The target is a DUF559 domain-containing protein from Haliscomenobacter.

Target sequence: MAKQNDQLEMYYGALTRNFEFAKQNRVNSTPAESALWEELRNKKLKGYKFRRQHPVGIFILDFYCHAAKLAIEIDGEYHLEQEQQLYDRARTELLYQAGIKELRFTNQDILTNLPSVLGTIIQILEK

Starting antibody Fv, numbered sequentially along each chain: VH: EVQLLESGGGLVQPGGSLRLSCAASGFTFSYFGMSWVRQAPGKGLEWVSAISGLSGNTYYADSVKGRFTISRDNSKNTLYLQMNSLRAEDTAVYYCARVHVTSATAFGLWGRGTLVTVSS VL: QSVLTQPPSVSAAPGQKVTISCSGSSSNIGAFDVSWYQQLPGTAPKLLIYDDEYRPSGIPDRFSGSKSGTSATLGITGLQTGDEADYYCGTADDSTNTMVFGGGTKLTVL

The predicted pose of the binder on its target:
């Protein structure tokens, strides 16, 4: 059907996020995002359904599994993080209030040690 | 503890104006886009307008464009709907709504509604 | 006319199962997640199902949602007299850049 990323960008701003903000921040997947998504999509990881670019309030989660209430975030580079740190802290606060667990990985965790990343995710999913 | 409470409804003549308010409590108001949804007596739900949480971008149903203005005051945790050039077909209960915390399109939190009657 | 089409009414006996359909197009149900709302007489709508299939906290598992193509379905099993209400589907529509609802379905429990 329609491409999910384009349509998510069109609708996040109306209700939970600014459309313009979402477009600026999520135009293309990074290599790490793509590598992890390939392992999560189509229920490939132990049959759990993950969604990509999933909204929580005005924030966007990189990946979300509703059955486990689990968010997975891929951290960006440190020296581009000043506004991002404040944004991330507010997002973490909202996730906690909503009962959503959060796992964070770096780009390098995913690109150089994907089996370990998947193992960690599976441990949380099966608790 | 999480609540939305509408006020400002009442009887108004066609062509008149009315301002609705929605007081939010129990959540961080600025983290959410907000919406107005209305329901004419004996009819279904009709989405009216929305406003984003950060930029204040606004969106309107065609039926109200140019006549209604949505706004918010994040310092007062309050959503507004200014309704001008009112018509009989605007008669409805007006609900304040917020999306579910993990959804872009589903209204998870609703107020009790406030009745607007437009009648000669 | 509603952008999303629902049957105007359905009915069934207590304990039975009903389904309520919601038909749309590629610009709405085919593109975006679907939500379902219950409106008991004299009350505000209440979210039953979001993102096609998920239940908010407090909604029993006898309520279910599914989507196929441009159609969505709400299922209610173990029907109770307290389920007698109006039911609405809702989603976004990218051709108009708006949110849209179905016309509503009145469920009668006989």
């Amino acid at each position: 059907m329609a491409k999910q990323n384009d349509q998510l960008e069109m609708y996040y701003g109306a209700l939970t996020r600014n459309f313009e903000f979402a477009k600026q921040n999520r135009v293309n997947s990074t290599p790490a995002e793509s590598a992890l998504w390939e392992e999560l999509r189509n229920k490939k990881l132990k049959g759990y359904k993950f969604r990509r670019q999933h909204p929580v309030g005005i924030f966007i989660l990189d990946f979300y599994c509703h059955a486990a209430k689990l968010a997975i975030e891929i951290d960006g580079e440190y020296h581009l993080e000043q506004e991002q740190q404040l944004y991330d802290r507010a997002r973490t606060e909202l996730l906690y209030q909503a009962g959503i667990k959060e796992l964070r990985f770096t780009n390098q965790d995913i690109l150089t040690n994907l089996p370990s990343v998947l193992g960690t995710i599976i441990q949380i999913l099966e608790k | 503890e999480v609540q939305l409470l509408e006020s400002g409804g009442g009887l108004v003549q066609p062509g008149g104006s009315l301002r609705l308010s929605c007081a939010a409590s129990g959540f961080t108001f600025s983290y959410f886009g907000m919406s107005w949804v209305r329901q004419a007596p004996g009819k279904g739900l009709e989405w009216v307008s929305a406003i984003s949480g950060l930029s204040g971008n606004t969106y309107y149903a065609d039926s109200v464009k140019g006549r209604f203005t949505i706004s918010r005051d994040n310092s007062k945790n309050t959503l507004y709907l200014q309704m001008n050039s009112l018509r009989a077909e605007d008669t409805a209960v007006y609900y304040c709504a917020r999306v579910h915390v993990t959804s872009a399109t589903a209204f998870g939190l609703w107020g009790r509604g406030t009745l607007v009657t437009v009648s000669s | 006319q509603s952008v999303l089409t629902q049957p105007p009414s359905v009915s069934a006996a207590p304990g039975q199962k009903v389904t309520i359909s919601c038909s749309g197009s590629s610009s709405n149900i085919g593109a975006f997640d679907v939500s379902w709302y219950q409106q008991l007489p004299g009350t505000a709508p209440k979210l039953l199902i979001y993102d096609d299939e998920y239940r908010p906290s407090g909604i029993p598992d006898r309520f279910s949602g599914s989507k196929s193509g441009t159609s969505a379905t709400l299922g209610i099993t173990g029907l109770q007299t307290g389920d007698e209400a109006d039911y609405y589907c809702g989603t976004a529509d990218d051709s108009t850049n708006t949110m849209v609802f179905g016309g509503g379905t009145k469920l009668t429990v006989l």

All structures and binding effects here are predicted by computation, and none is measured.

The first variant carries heavy T102V, in CDR-H3. Predicted binding is weaker than for the starting design. Heavy Thr102 makes a backbone hydrogen bond to target His54, whereas the valine variant cannot be placed reliably on the target. Valine has a methyl in place of threonine's hydroxyl, so polarity may matter here. The starting design remains the incumbent.

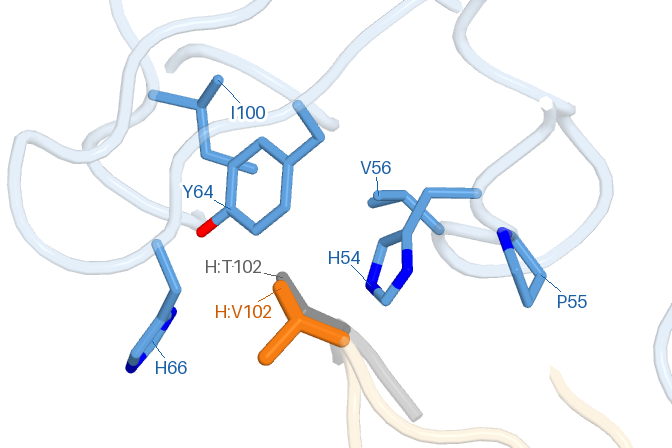
Heavy T102V near target His54, Tyr64 and His66, with the old side chain gray, the new one orange and target residues blue. The close-ups each come from a single predicted structure, whose polar contacts are dashed; some don't hold up in repeat predictions, and the text doesn't count them.

Light A31R, in CDR-L1, leaves predicted affinity about the same. Alanine and arginine both only graze target Gln7, so the added charge apparently finds no partner. Elsewhere, heavy Phe107 loses its contact with target Leu15. The mutation is not kept.

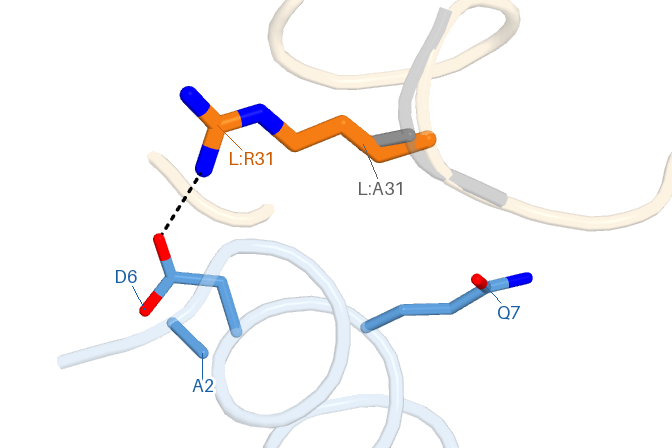
Light A31R with target Ala2, Asp6 and Gln7.

Heavy G33P, in CDR-H1, is predicted to strengthen binding. The glycine forms a backbone-to-backbone hydrogen bond with target Leu15. Proline, which has no amide hydrogen, instead rests against target Gly57 and Ile58. The pose shifts, and heavy Val99 and Phe107 come away from target Leu15. The new packing, perhaps helped by a stiffer loop, seems to outweigh these losses. This variant becomes the incumbent.

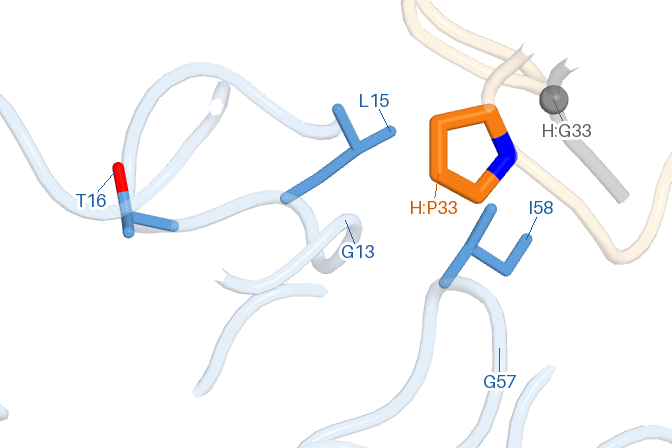
Heavy G33P with target Leu15, Gly57 and Ile58.

The next variant pairs heavy S52L and S55E in CDR-H2, and predicted affinity rises. Heavy Ser52 only brushes target Leu15, while leucine lies against both Ala14 and Leu15. Heavy position 55 goes from faint contact with target Leu15 and Asn18 to no lasting contact, and heavy Leu54 gains packing against target Tyr87. Better hydrophobic cover from heavy Leu52 is a plausible cause, though neither mutation is tested alone. Both are carried forward.

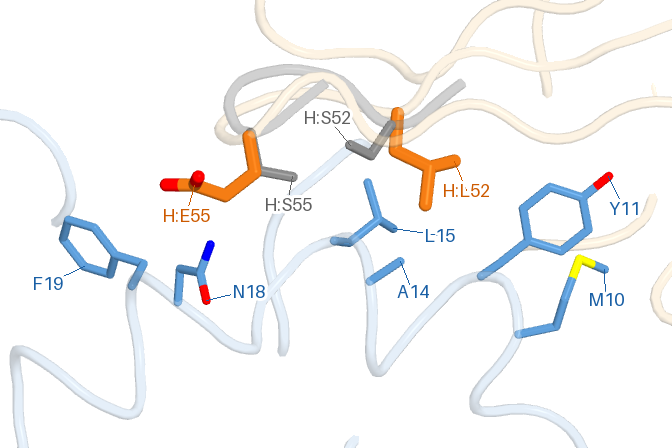
Heavy S52L and S55E with target Ala14, Leu15 and Asn18.

Heavy T102V returns alongside light A92D, in CDR-L3. The predicted effect is strongly negative. Heavy Val102 keeps the backbone hydrogen bond to target His54 and adds contact with Tyr64, while light Asp92 just reaches target Ala14 and Leu15, which alanine does not. In the shifted pose, light Glu53 gains a salt bridge to target Lys49, but heavy Leu54 leaves target Tyr87 and heavy Val101 leaves target Leu94. That lost packing may be the cost. T102V is already unfavorable alone, but its share here is unknown. The incumbent stays.

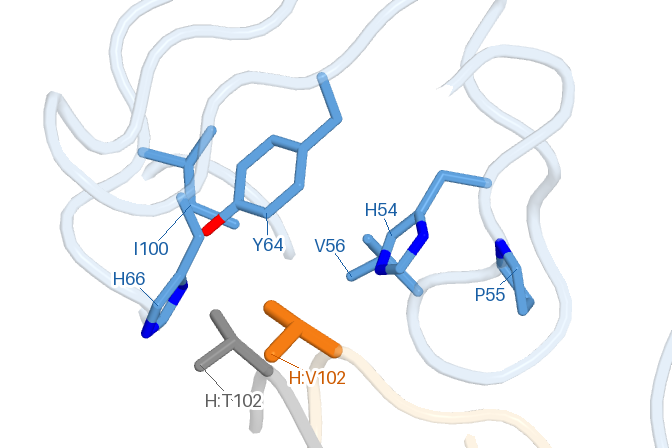
Heavy T102V with target His54, Pro55 and Tyr64.

With heavy G53P, in CDR-H2, predicted affinity falls sharply. The glycine sits at the edge of target Ile58, and the proline variant yields no dependable pose. The loop may need a backbone shape or a close fit that proline prevents. Glycine is retained.

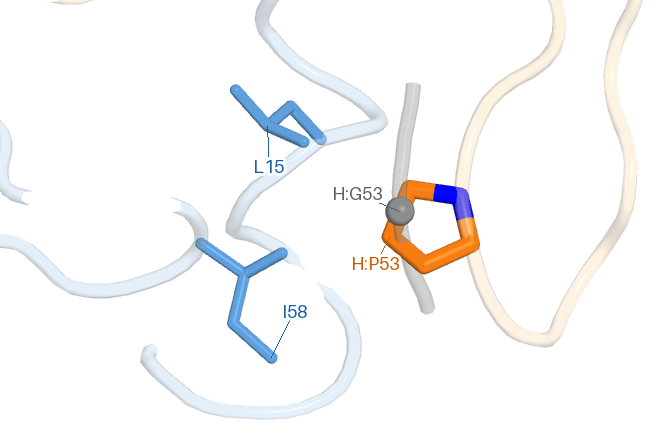
Heavy G53P with target Leu15 and Ile58.

Heavy S30Q in CDR-H1 and light G30L in CDR-L1 together give much weaker predicted binding. Heavy position 30 still skims target Ile58, and light position 30 still has no stable partner, so local contacts do not explain the result. The pose moves, however, and heavy Tyr31, Leu54 and Val101 lose packing against target Glu93, Tyr87 and Leu94, respectively. A salt bridge from light Glu53 to target Lys49 appears but seems not to compensate. Both mutations are dropped.

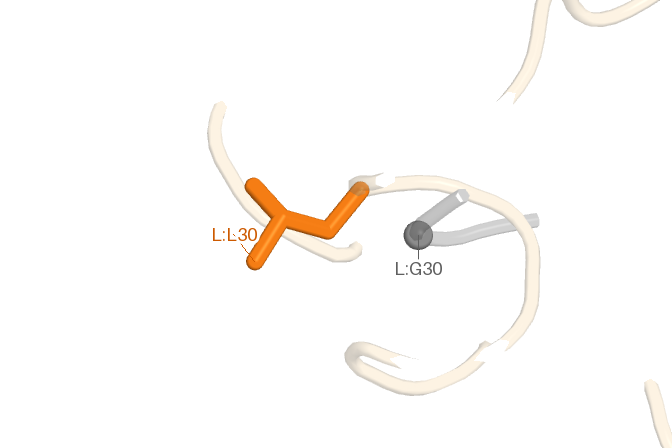
Light G30L, with no target residue near enough to draw.

Heavy Y31Q, in CDR-H1, is predicted to weaken binding greatly. The tyrosine lies across target Phe59, Ala90, Glu93 and Leu94 and hydrogen-bonds to Glu93. Glutamine retains only the Phe59 contact and the backbone hydrogen bond with target Ile58. Heavy Pro33 also loses target Gly57 and Ile58, although light Glu53 again pairs with target Lys49. The broad aromatic ring probably anchors this loop against the target helix in a way that a flexible amide cannot. The incumbent is unchanged.

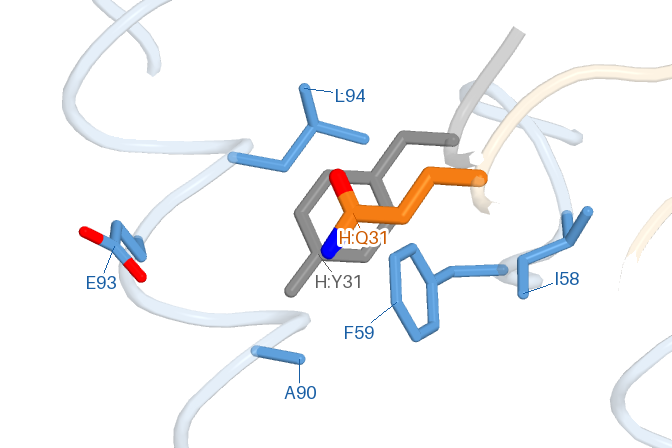
Heavy Y31Q with target Phe59, Ala90, Glu93 and Leu94.

The next variant carries heavy G53A, and predicted binding is far weaker. Glycine's marginal contact with target Ile58 gives way to a complex too uncertain to interpret. Since even a methyl group is poorly tolerated, the position probably has very little room or needs backbone angles suited to glycine. The variant is set aside.

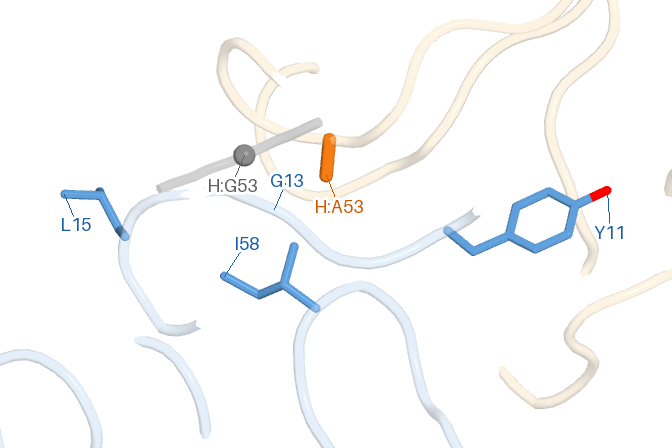
Heavy G53A with target Tyr11, Gly13, Leu15 and Ile58.

Heavy S30I, G53S and T102N alter all three heavy CDRs, with a large negative predicted effect. In the incumbent, heavy Ser30 and Gly53 lightly touch target Ile58, and heavy Thr102 hydrogen-bonds to target His54. The variant has no trustworthy pose for comparison. Losing the glycine could be enough, given the single mutations there, but the other changes cannot be judged separately. None is kept.

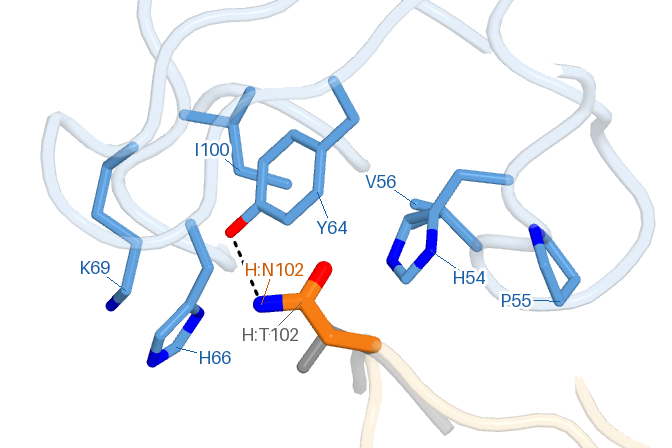
Heavy T102N with target His54, Tyr64 and His66.

Another variant combines heavy N57I in CDR-H2, heavy S103M in CDR-H3 and light G30N. Predicted affinity falls steeply. Heavy Met103 settles against target His54 and His66, where serine only grazes Pro55. Heavy Ile57 picks up a faint contact with target Ala14, and light position 30 remains unengaged. As the pose shifts, heavy Pro33 gains target Tyr11, but heavy Phe32 loses target Gly57 and heavy Leu54 loses target Ile58 and Tyr87. The new contacts may come at the expense of more useful ones, and the incumbent stands.

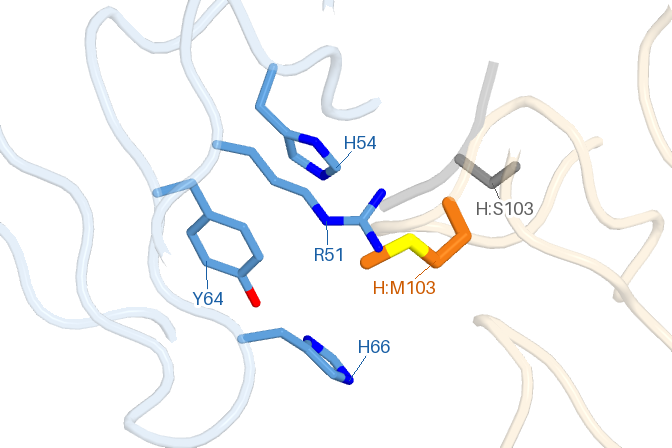
Heavy S103M with target Arg51, His54, Tyr64 and His66.

Heavy Y59L in CDR-H2 comes with light A92D and N97Q in CDR-L3. Predicted binding is stronger. Heavy position 59 trades target Met10 for Leu15, a good hydrophobic match for leucine. Light Asp92, unlike the unengaged alanine, fits against target Gly13 and Ala14 and hydrogen-bonds to the Ala14 backbone. Light position 97 moves its slight contact from target Met10 to Ala14. In the altered pose, heavy Thr28 gains a hydrogen bond to target Gln97, while heavy Phe32 and Leu54 lose target Gly57 and Ile58, respectively.

Light A92D makes no such backbone bond in the earlier variant with heavy T102V, so its value may depend on the accompanying mutations and the pose. No single change can take the credit, and all three enter the incumbent.

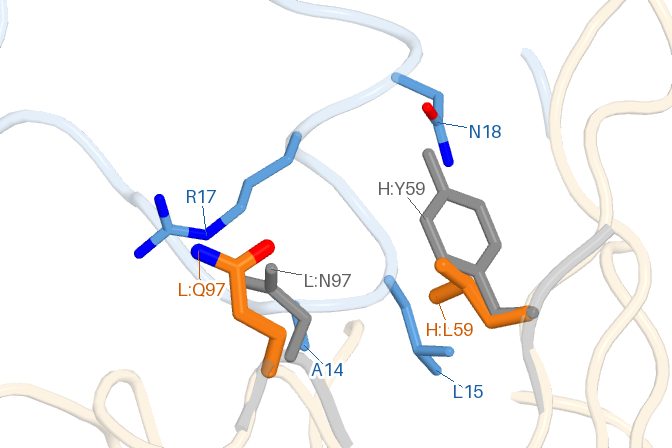
Heavy Y59L and light N97Q with target Ala14, Leu15, Arg17 and Asn18, the old binder overlaid on the new pose.

Heavy G53V plus the light framework mutation Y50F is predicted to weaken binding severely. Heavy Gly53 borders target Phe19 and Ile58, and light Tyr50 both leans on and hydrogen-bonds to target His66. No reliable complex emerges for the variant. Phenylalanine lacks the tyrosine hydroxyl, but its effect cannot be separated from that of another glycine replacement. Neither mutation is adopted.

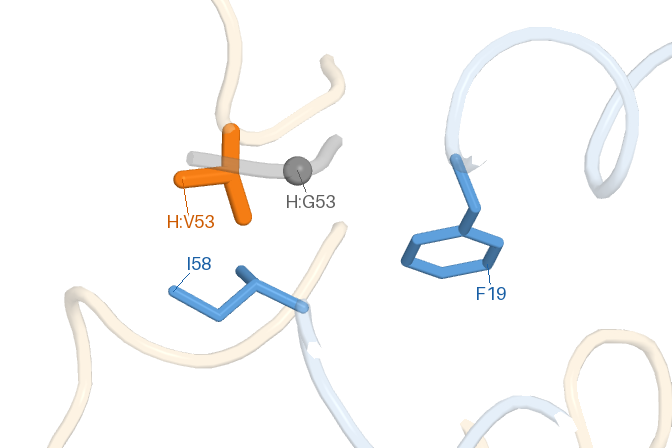
Heavy G53V with target Phe19 and Ile58.

With heavy Y31F, A50S and L52R, spanning CDR-H1 and CDR-H2, predicted binding is much weaker. Heavy Phe31 preserves the backbone bond with target Ile58 and the packing against Phe59, Ala90 and Leu94, but no longer engages Glu93. Heavy Arg52 gives up leucine's contacts with target Leu15 and Asn18, lying instead along Glu9 and Tyr12 and hydrogen-bonding to the backbone of Leu8, Glu9 and Tyr12. Heavy position 50 exchanges a glancing contact with target Leu15 for one with Met10.

The pose changes, restoring the heavy Phe32 and Leu54 contacts with target Gly57 and Ile58 but breaking the bond from heavy Thr28 to target Gln97. The missing hydroxyl and the lost hydrophobic cover may both contribute. The incumbent is retained.

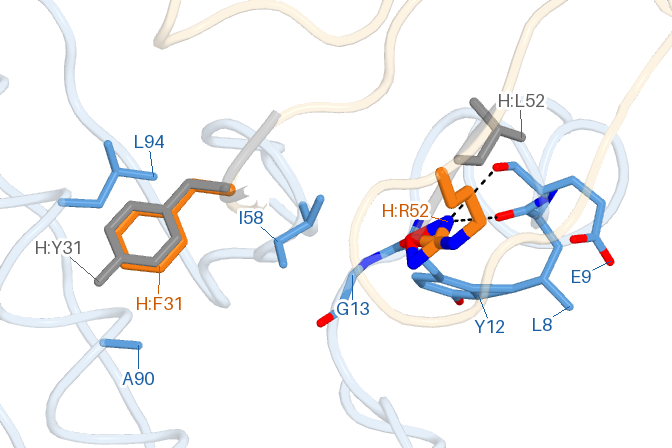
Heavy Y31F and L52R with target Glu9, Tyr12, Ile58 and Leu94, the old binder overlaid on the new pose.

The best design overall carries heavy G33P, S52L, S55E and Y59L with light A92D and N97Q. Its predicted binding is far stronger than that of the starting design, and its interface is modelled with confidence.

Final sequence: VH: EVQLLESGGGLVQPGGSLRLSCAASGFTFSYFPMSWVRQAPGKGLEWVSAILGLEGNTLYADSVKGRFTISRDNSKNTLYLQMNSLRAEDTAVYYCARVHVTSATAFGLWGRGTLVTVSS VL: QSVLTQPPSVSAAPGQKVTISCSGSSSNIGAFDVSWYQQLPGTAPKLLIYDDEYRPSGIPDRFSGSKSGTSATLGITGLQTGDEADYYCGTDDDSTQTMVFGGGTKLTVL

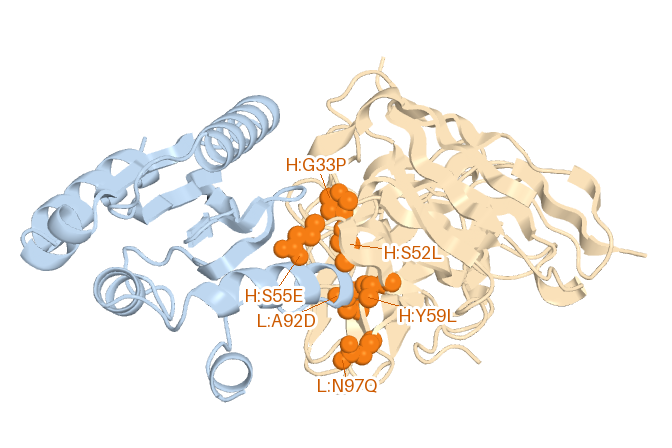
The final complex, with the target pale blue, the binder pale orange and side chains that differ from the start as orange spheres.

Against this target, the predictions favor backbone hydrogen bonds from heavy Tyr31 and Val101 to target Ile58 and Gly57, with proline at heavy 33 packed alongside. Heavy 31 is best as tyrosine, whose ring covers target Phe59, Ala90 and Leu94 while its hydroxyl reaches Glu93. Among the residues tried, glycine is preferred at heavy 53 and threonine at heavy 102.

Around target Leu15, the favored design uses aliphatic side chains, heavy Leu52, Leu59 and Val99 with light Met99, while light Asp92 accepts a hydrogen bond from the neighboring target backbone. Support for the mutations in this group comes only from combinations. Light Asp33 and Asp94 pair with target Arg51 and Arg17, and light Tyr50 and Tyr54 meet target His66, though none of these is tested alone.

The predictions argue against adding a side chain at heavy 53 or removing the ring at heavy 31. They also discourage gaining an outlying salt bridge or extra packing at the price of contacts with the target helix bearing Tyr87, Glu93 and Leu94.